# Fitting a minibinder to an NADH dehydrogenase assembly factor

A tryptophan sits on a loop at one end of this binding site, just past a helix studded with valines. Nearby strands add a phenylalanine and an arginine. The target is NADH dehydrogenase [ubiquinone] 1 alpha subcomplex assembly factor 3 from Ceratocystidaceae, possibly a single domain of it.

Target sequence: MGSLDVLGNLPVPGSSVTTCTPRGFKLHNGKMTDNGDAIMMFSDHVVRWRPWEHKKMGGHMRILNDKGQLDLPEEVFGVFDVMWPRPDMIIFGSGPSIAPMSPAMRDVFVRLGIRVDVLDTRNAAAQYNLLATERGVEAIAAALFPMGWKDGVGAENA

Starting binder, 92 residues: MSEFESFEDFGEEMIEAAFEEGLSYAKKEFKDVADPSIDRVKKVVYNLFITSGIDSYEEMVALAMLLIINYQKKLKEEDEEEEEEEEEEEEE

The predicted pose of the binder on its target:
Amino acid sequence: MGSLDVLGNLPVPGSSVTTCTPRGFKLHNGKMTDNGDAIMMFSDHVVRWRPWEHKKMGGHMRILNDKGQLDLPEEVFGVFDVMWPRPDMIIFGSGPSIAPMSPAMRDVFVRLGIRVDVLDTRNAAAQYNLLATERGVEAIAAALFPMGWKDGVGAENA
Amino acid sequence: MSEFESFEDFGEEMIEAAFEEGLSYAKKEFKDVADPSIDRVKKVVYNLFITSGIDSYEEMVALAMLLIINYQKKLKEEDEEEEEEEEEEEEE
């Protein structure tokens, strides 16, 4: 009798998030952030991500528009326009509270042909871990703001 | 010119150097790159680096190379998909 445990023996990606902290993240590969940076994950790469430093963000730490929707300029996630293989899905973590995505930002992902979800960051990290393990790191990408994120302030002093 | 603009120009020069070195490595893999889309990948890579906490020049070069190669593969796959769609329409 062959013992094939497809569900239980899949290797955990190094980019899996083991801990969400107020100021950052700890990853399965031992890397961590603790300075309020967000992280972006694609193809098993994890980069620290500071979209608020892009000039189109206007020099402030807001990621939500006046309607409370996640609303970032496409330039800060333009990597997904050039990625190959194209991920099936991108998971956004909007910090401690879930936020809907603005129509303008959602239209970008419709144009790219990539499914998108927004969750609070703790749940987004858990979902990334599950899907990236089951479907592979090339199929699932993520962009996560820290759990201590306060819109307009950031998470550096959380 | 303000000192802040000069500082940004200085940082942009490092990003440009990393991109060009990454491109050099990518061309060893794709020798026939006559690619009007290099400016698009360069713009995407630039925006990624100004919004990232990458502080290693070697990491910048490696990521630039990866994104250039991946984009060339994407363009190649998109051309193949268009050819398949045209063949299916002609068979109908």

Every structure and every change in binding here comes from computation, not from measurement.

The binder meets the target with its second and third helices and the loop between them. Each candidate makes one or two swaps in the parent sequence, the best binder so far, and is compared with it.

## Helix 2 and the connecting loop

The p.Ile50Trp variant is dropped, with weaker predicted binding. The binder's Ile50, on helix 2, rests against the target's His54. With tryptophan there, the complex cannot be modelled with confidence. The indole may be too bulky for this spot, and the starting design remains the parent.

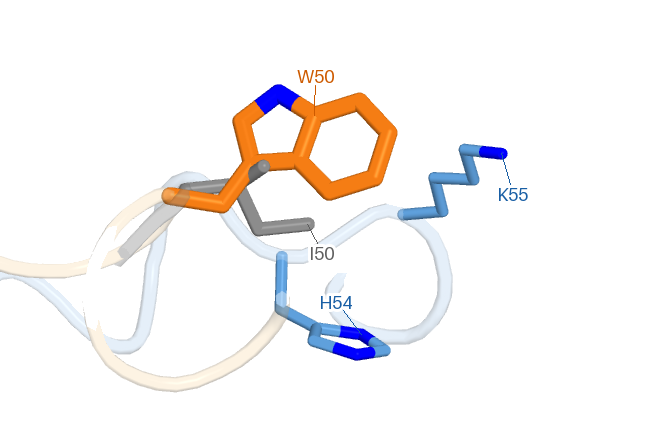
The p.Ile50Trp swap near the target's His54 and Lys55, with the old side chain gray, the new one orange and target residues blue. Here and below, any dashes link polar atoms that lie close in one sampled model; the description keeps to bonds found in a majority of the models.

The p.Gly53Ala variant's affinity probably rises above the parent's. This loop residue keeps its backbone hydrogen bonds to the target's Arg48, and the new methyl group now touches that arginine too. The binder shifts, gaining helix 3 contacts with the target's His45, Val82 and Met83 while helix 2 loosens at Glu75 and His54. Alanine may help by filling a small gap and stiffening the loop. The swap is carried forward.

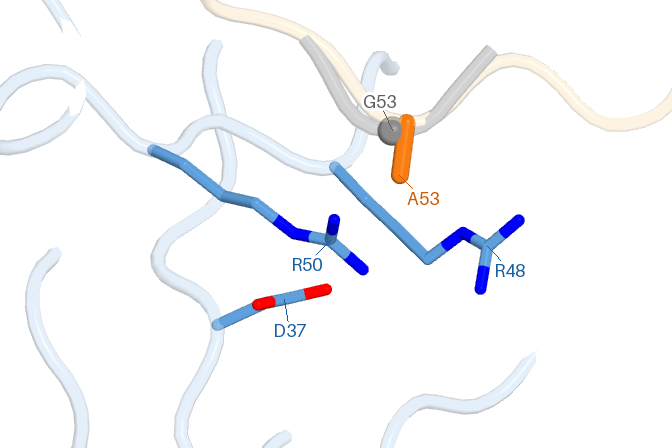
The p.Gly53Ala swap with the target's Asp37, Arg48 and Arg50.

## Along helix 3

Predicted binding by the p.Leu63Val and p.Asn70Val double variant trails far behind the parent's. In the parent, Leu63 lies against the target's Phe42 and His45, and Asn70 against its Met83 and Trp84. The candidate has no reliable bound arrangement. Valine branches close to the backbone and suits helices poorly, which could matter at either position.

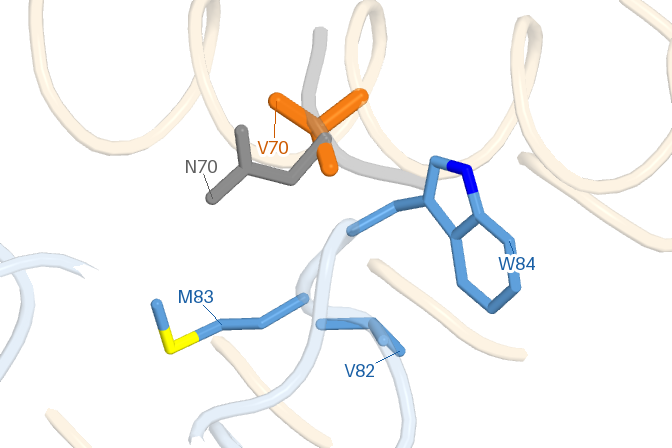
The p.Asn70Val swap with the target's Val82, Met83 and Trp84.

For p.Leu67Ile with p.Lys74Asp, the predicted outcome is a large loss of affinity. The parent's Leu67 covers the target's Val79 and Val82, while Lys74 lies along the target's Trp84 and hydrogen-bonds to the backbone of its Asp81. Again the binder's placement is uncertain. Aspartate lacks lysine's reach and brings negative charge near Asp81, though the isoleucine may share the blame.

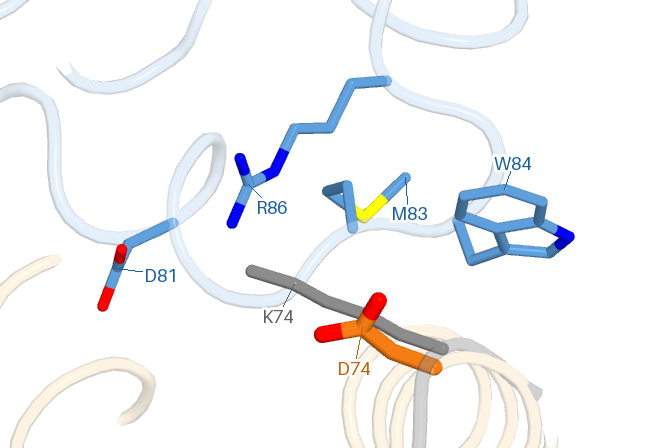
The p.Lys74Asp swap with the target's Asp81, Met83, Trp84 and Arg86.

Relative to the parent, p.Leu63Ile seems to disfavor the modelled complex. Isoleucine still touches the target's Phe42 and His45. Farther along, the binder's Lys74 loses its hydrogen bond to the target's Asp81 backbone, and Glu77 gains one to Trp84. That exchange explains little, but both isoleucine and valine at 63 appear in weaker candidates, suggesting that leucine's shape fits better.

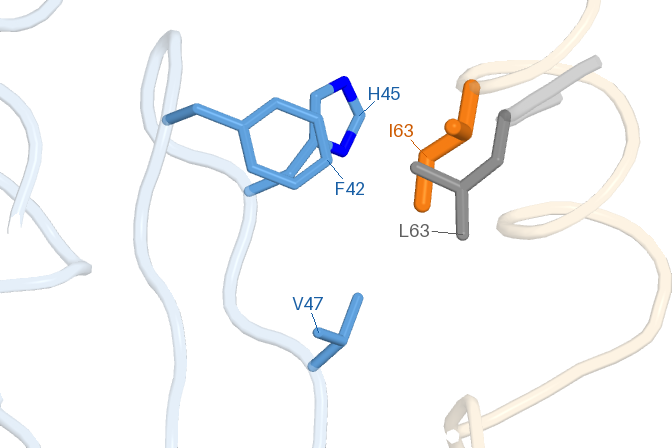
The p.Leu63Ile swap with the target's Phe42, His45 and Val47.

## Around the target's His54 and Arg48

Under p.Asn47Asp and p.Ile54Phe, predicted affinity goes up. On helix 2, Asp47 keeps the hydrogen bond to the target's His54 and sits more closely against that histidine and Glu75. In the loop, Ile54 only grazes the target's Arg48, whereas Phe54 hydrogen-bonds to it through the backbone. The binder's Ile50 returns to His54, although helix 3 gives up its recently gained contacts. Either swap could be responsible, and both enter the parent sequence.

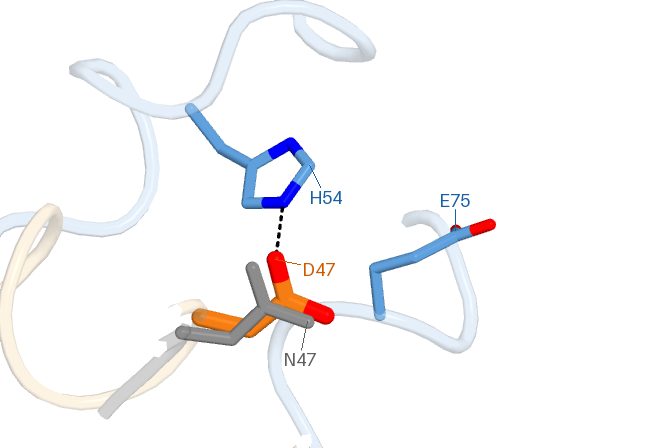
The p.Asn47Asp swap with the target's His54 and Glu75.

The variant with p.Thr51Ile and p.Asn70Gln shows no predicted gain or loss. Ile51, on helix 2, keeps the backbone bond to the target's Arg50 and extends beyond Pro51 and His54 to Trp49, Glu53 and Val76. Gln70 reaches the target's Met83 and Trp84, bonding to the latter's backbone, where this parent's asparagine makes only glancing contact. The binder's Asp47 loosens at His54 and Glu75, perhaps offsetting the gains. The parent stays.

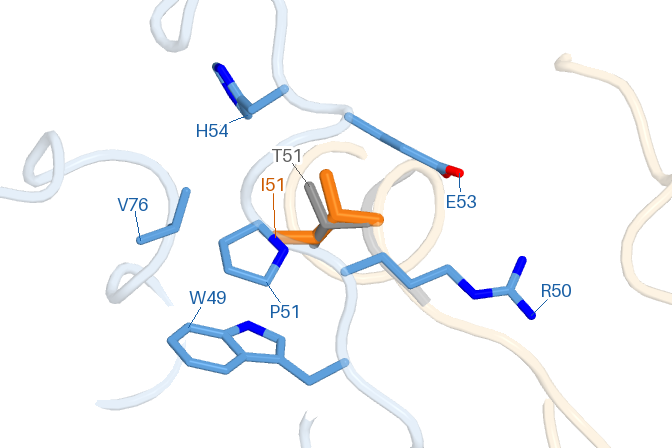
The p.Thr51Ile swap with the target's Trp49, Arg50, Pro51, Glu53, His54 and Val76.

With p.Ile50Thr and p.Phe54Gln, affinity probably sinks below the parent's. Thr50 does not hold the contact with the target's His54, and the binder's Asp47 loses its hydrogen bond to that histidine. Gln54 retains the backbone bond to the target's Arg48. New contacts elsewhere, including a salt bridge from the binder's Asp55 to the target's Lys31, apparently fail to compensate. Neither swap can be singled out.

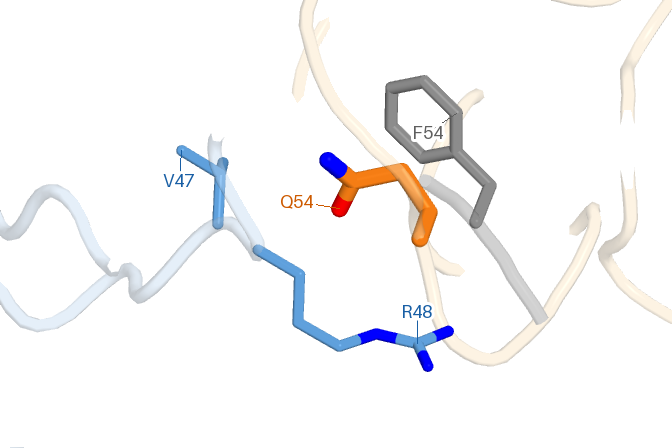
The p.Phe54Gln swap with the target's Val47 and Arg48.

Modelled binding by the p.Glu8Tyr and p.Asp55Glu variant trails the parent's. Position 8, on helix 1, makes no lasting target contact with either side chain. In the loop, Asp55 forms a salt bridge with the target's Arg48, but Glu55 loses it and merely brushes Lys31. The likely lesson is that a charge needs the right reach, though the tyrosine could act indirectly.

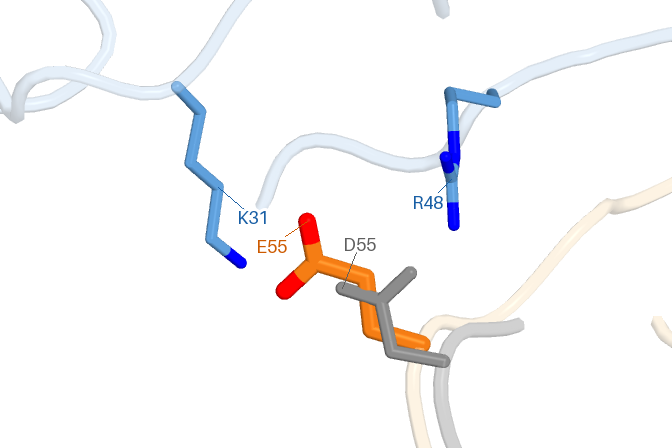
The p.Asp55Glu swap with the target's Lys31 and Arg48.

## Hydrophobic contacts and flanking charges

For p.Thr51Val with p.Leu66Phe, the prediction is a gain of affinity. Valine is about threonine's size and preserves its contacts with the target's Arg50 backbone, Pro51 and His54. On helix 3, Leu66 touches only the target's His45, while Phe66 spans Phe42, Ser43, His45 and Met83. Other helix 3 residues draw closer too, although the binder's Asp47 loses its hydrogen bond to the target's His54. The broad aromatic contact is an appealing explanation, but neither swap is tested alone. Both are carried forward.

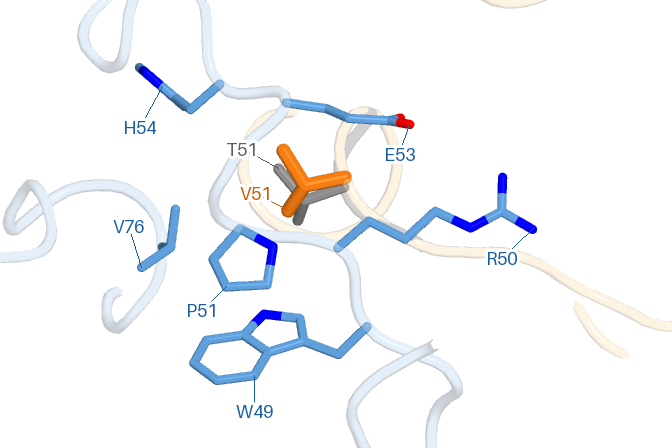
The p.Thr51Val swap with the target's Trp49, Arg50, Pro51, Glu53, His54 and Val76.

Relative to the parent, p.Arg40Glu with p.Glu59Leu seems to strongly disfavor the predicted complex. Two salt bridges disappear: Arg40 on helix 2 with the target's Asp81, and Glu59 on helix 3 with its Lys31. Neither replacement finds a stable partner, and the binder's Phe54 loses its backbone bond to the target's Arg48. Charge pairing probably matters here, though the cost cannot be divided between the swaps.

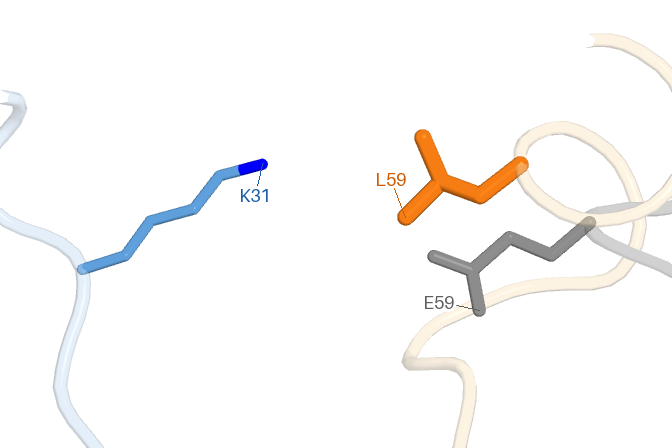
The p.Glu59Leu swap with the target's Lys31.

Under p.Val51Phe, expected affinity goes down. The backbone bond to the target's Arg50 survives, but the ring touches Glu53 and His54 and gives up Pro51. The binder's Asp47 also slips off the target's Glu75. Threonine, valine and isoleucine all contact that proline, so the niche seems to suit a compact, branched side chain.

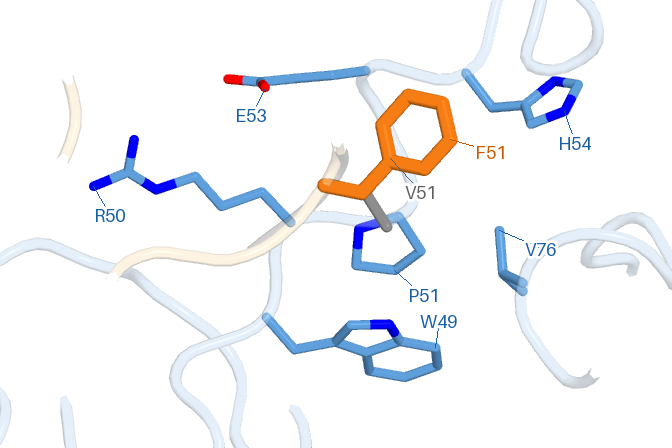
The p.Val51Phe swap with the target's Trp49, Arg50, Pro51, Glu53, His54 and Val76.

## Facing the target's histidine loop and valine-rich helix

The p.Ile50Ser variant brings neither gain nor loss in predicted binding. In this parent, Ile50 only skims the target's His54, so serine, with no lasting contact, gives up little. This suggests that tryptophan's trouble was bulk, and that the earlier threonine may not have caused its candidate's decline, although the parents differ. Ile50 stays.

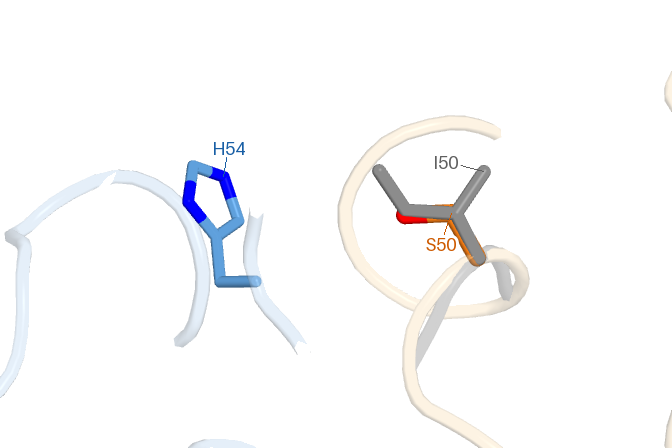
The p.Ile50Ser swap with the target's His54.

With p.Ser6Asp and p.Val44Ile, affinity probably stays level with the parent's. Position 6, in a loop near the binder's N-terminus, makes no regular target contact before or after. On helix 2, Ile44 keeps valine's contacts with the target's Gly78 and Val82 but loses Val79, which the binder's Leu48 picks up. The hydrophobic coverage looks merely redistributed, and neither swap is kept.

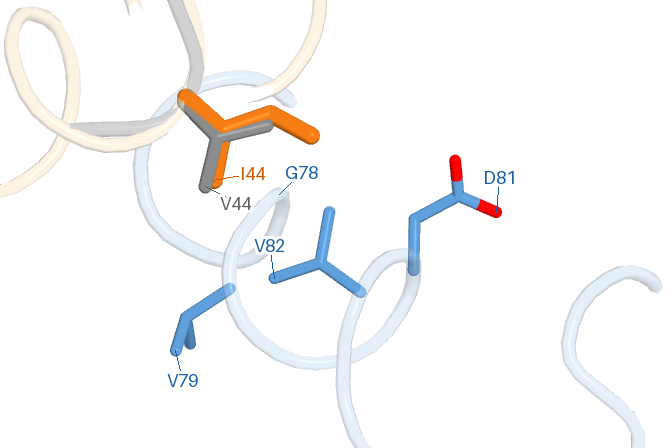
The p.Val44Ile swap with the target's Gly78, Val79, Asp81 and Val82.

Computed binding by the p.Ser6Asp and p.Leu67Met variant resembles the parent's. Asp6 again stays off the interface, and Met67 meets the target's Val79 just as leucine does. A flexible hydrophobic side chain of similar size appears to do the same job, and the parent is unchanged.

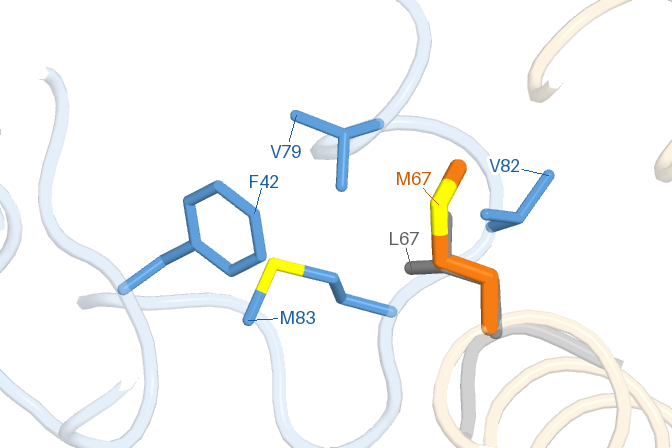
The p.Leu67Met swap with the target's Phe42, Val79, Val82 and Met83.

For p.Ile38Thr with p.Leu67Met, the predicted outcome is essentially no change in affinity. Position 38, on helix 2, has no persistent target contact as either residue. Met67 touches the target's Val82 as well as Val79 this time, without evident benefit. Neither swap is carried forward.

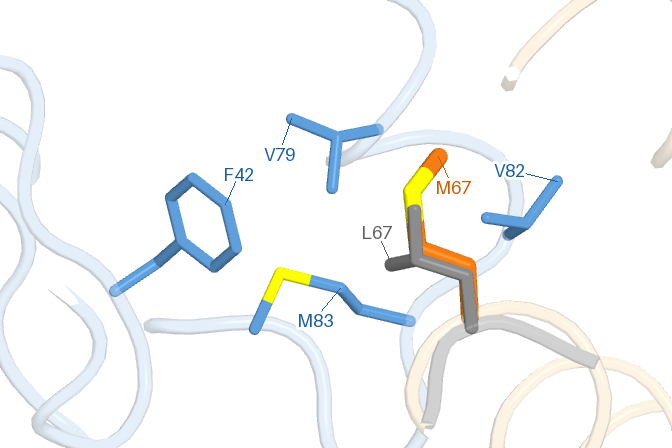
The p.Leu67Met swap, in the candidate with p.Ile38Thr, beside the target's Phe42, Val79, Val82 and Met83.

## The whole interface

The best design carries p.Asn47Asp, p.Thr51Val, p.Gly53Ala, p.Ile54Phe and p.Leu66Phe. It is predicted to bind far better than the starting binder, and its interface is modelled with confidence.

Final binder: MSEFESFEDFGEEMIEAAFEEGLSYAKKEFKDVADPSIDRVKKVVYDLFIVSAFDSYEEMVALAMFLIINYQKKLKEEDEEEEEEEEEEEEE

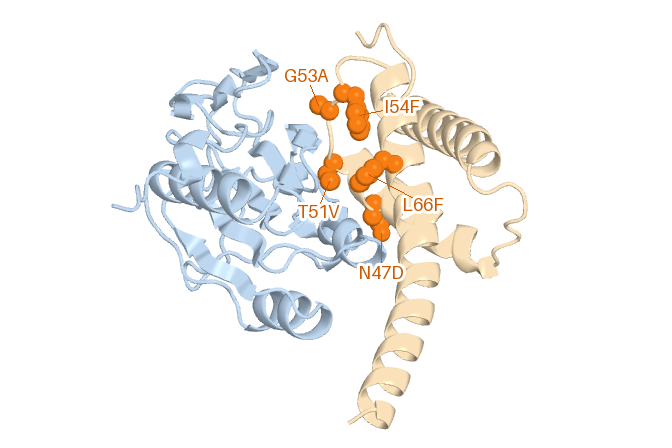
The final complex, with the target pale blue, the binder pale orange and side chains that differ from the start as orange spheres.

The predictions favor a hydrophobic core. The binder's Leu63 and Phe66 cover the target's Phe42 and His45, while valine or isoleucine at 44 and leucine or methionine at 67 meet its valine-rich helix. The binder's Asn70, Lys73, Lys74 and Glu77 gather around the target's Trp84.

Near the connecting loop, they favor a compact side chain at 51 and alanine at 53, with backbone hydrogen bonds to the target's Arg50 and Arg48. Asp47 and Phe54 are favored as a pair. Three salt bridges appear worth preserving: the binder's Arg40, Asp55 and Glu59 with the target's Asp81, Arg48 and Lys31, respectively.

The predictions argue against tryptophan at 50, phenylalanine at 51 and isoleucine at 63. Less certainly, because these swaps come in pairs, they also discourage valine at 63 or 70, isoleucine at 67, aspartate at 74, and any change to the charge or reach of the salt-bridging residues.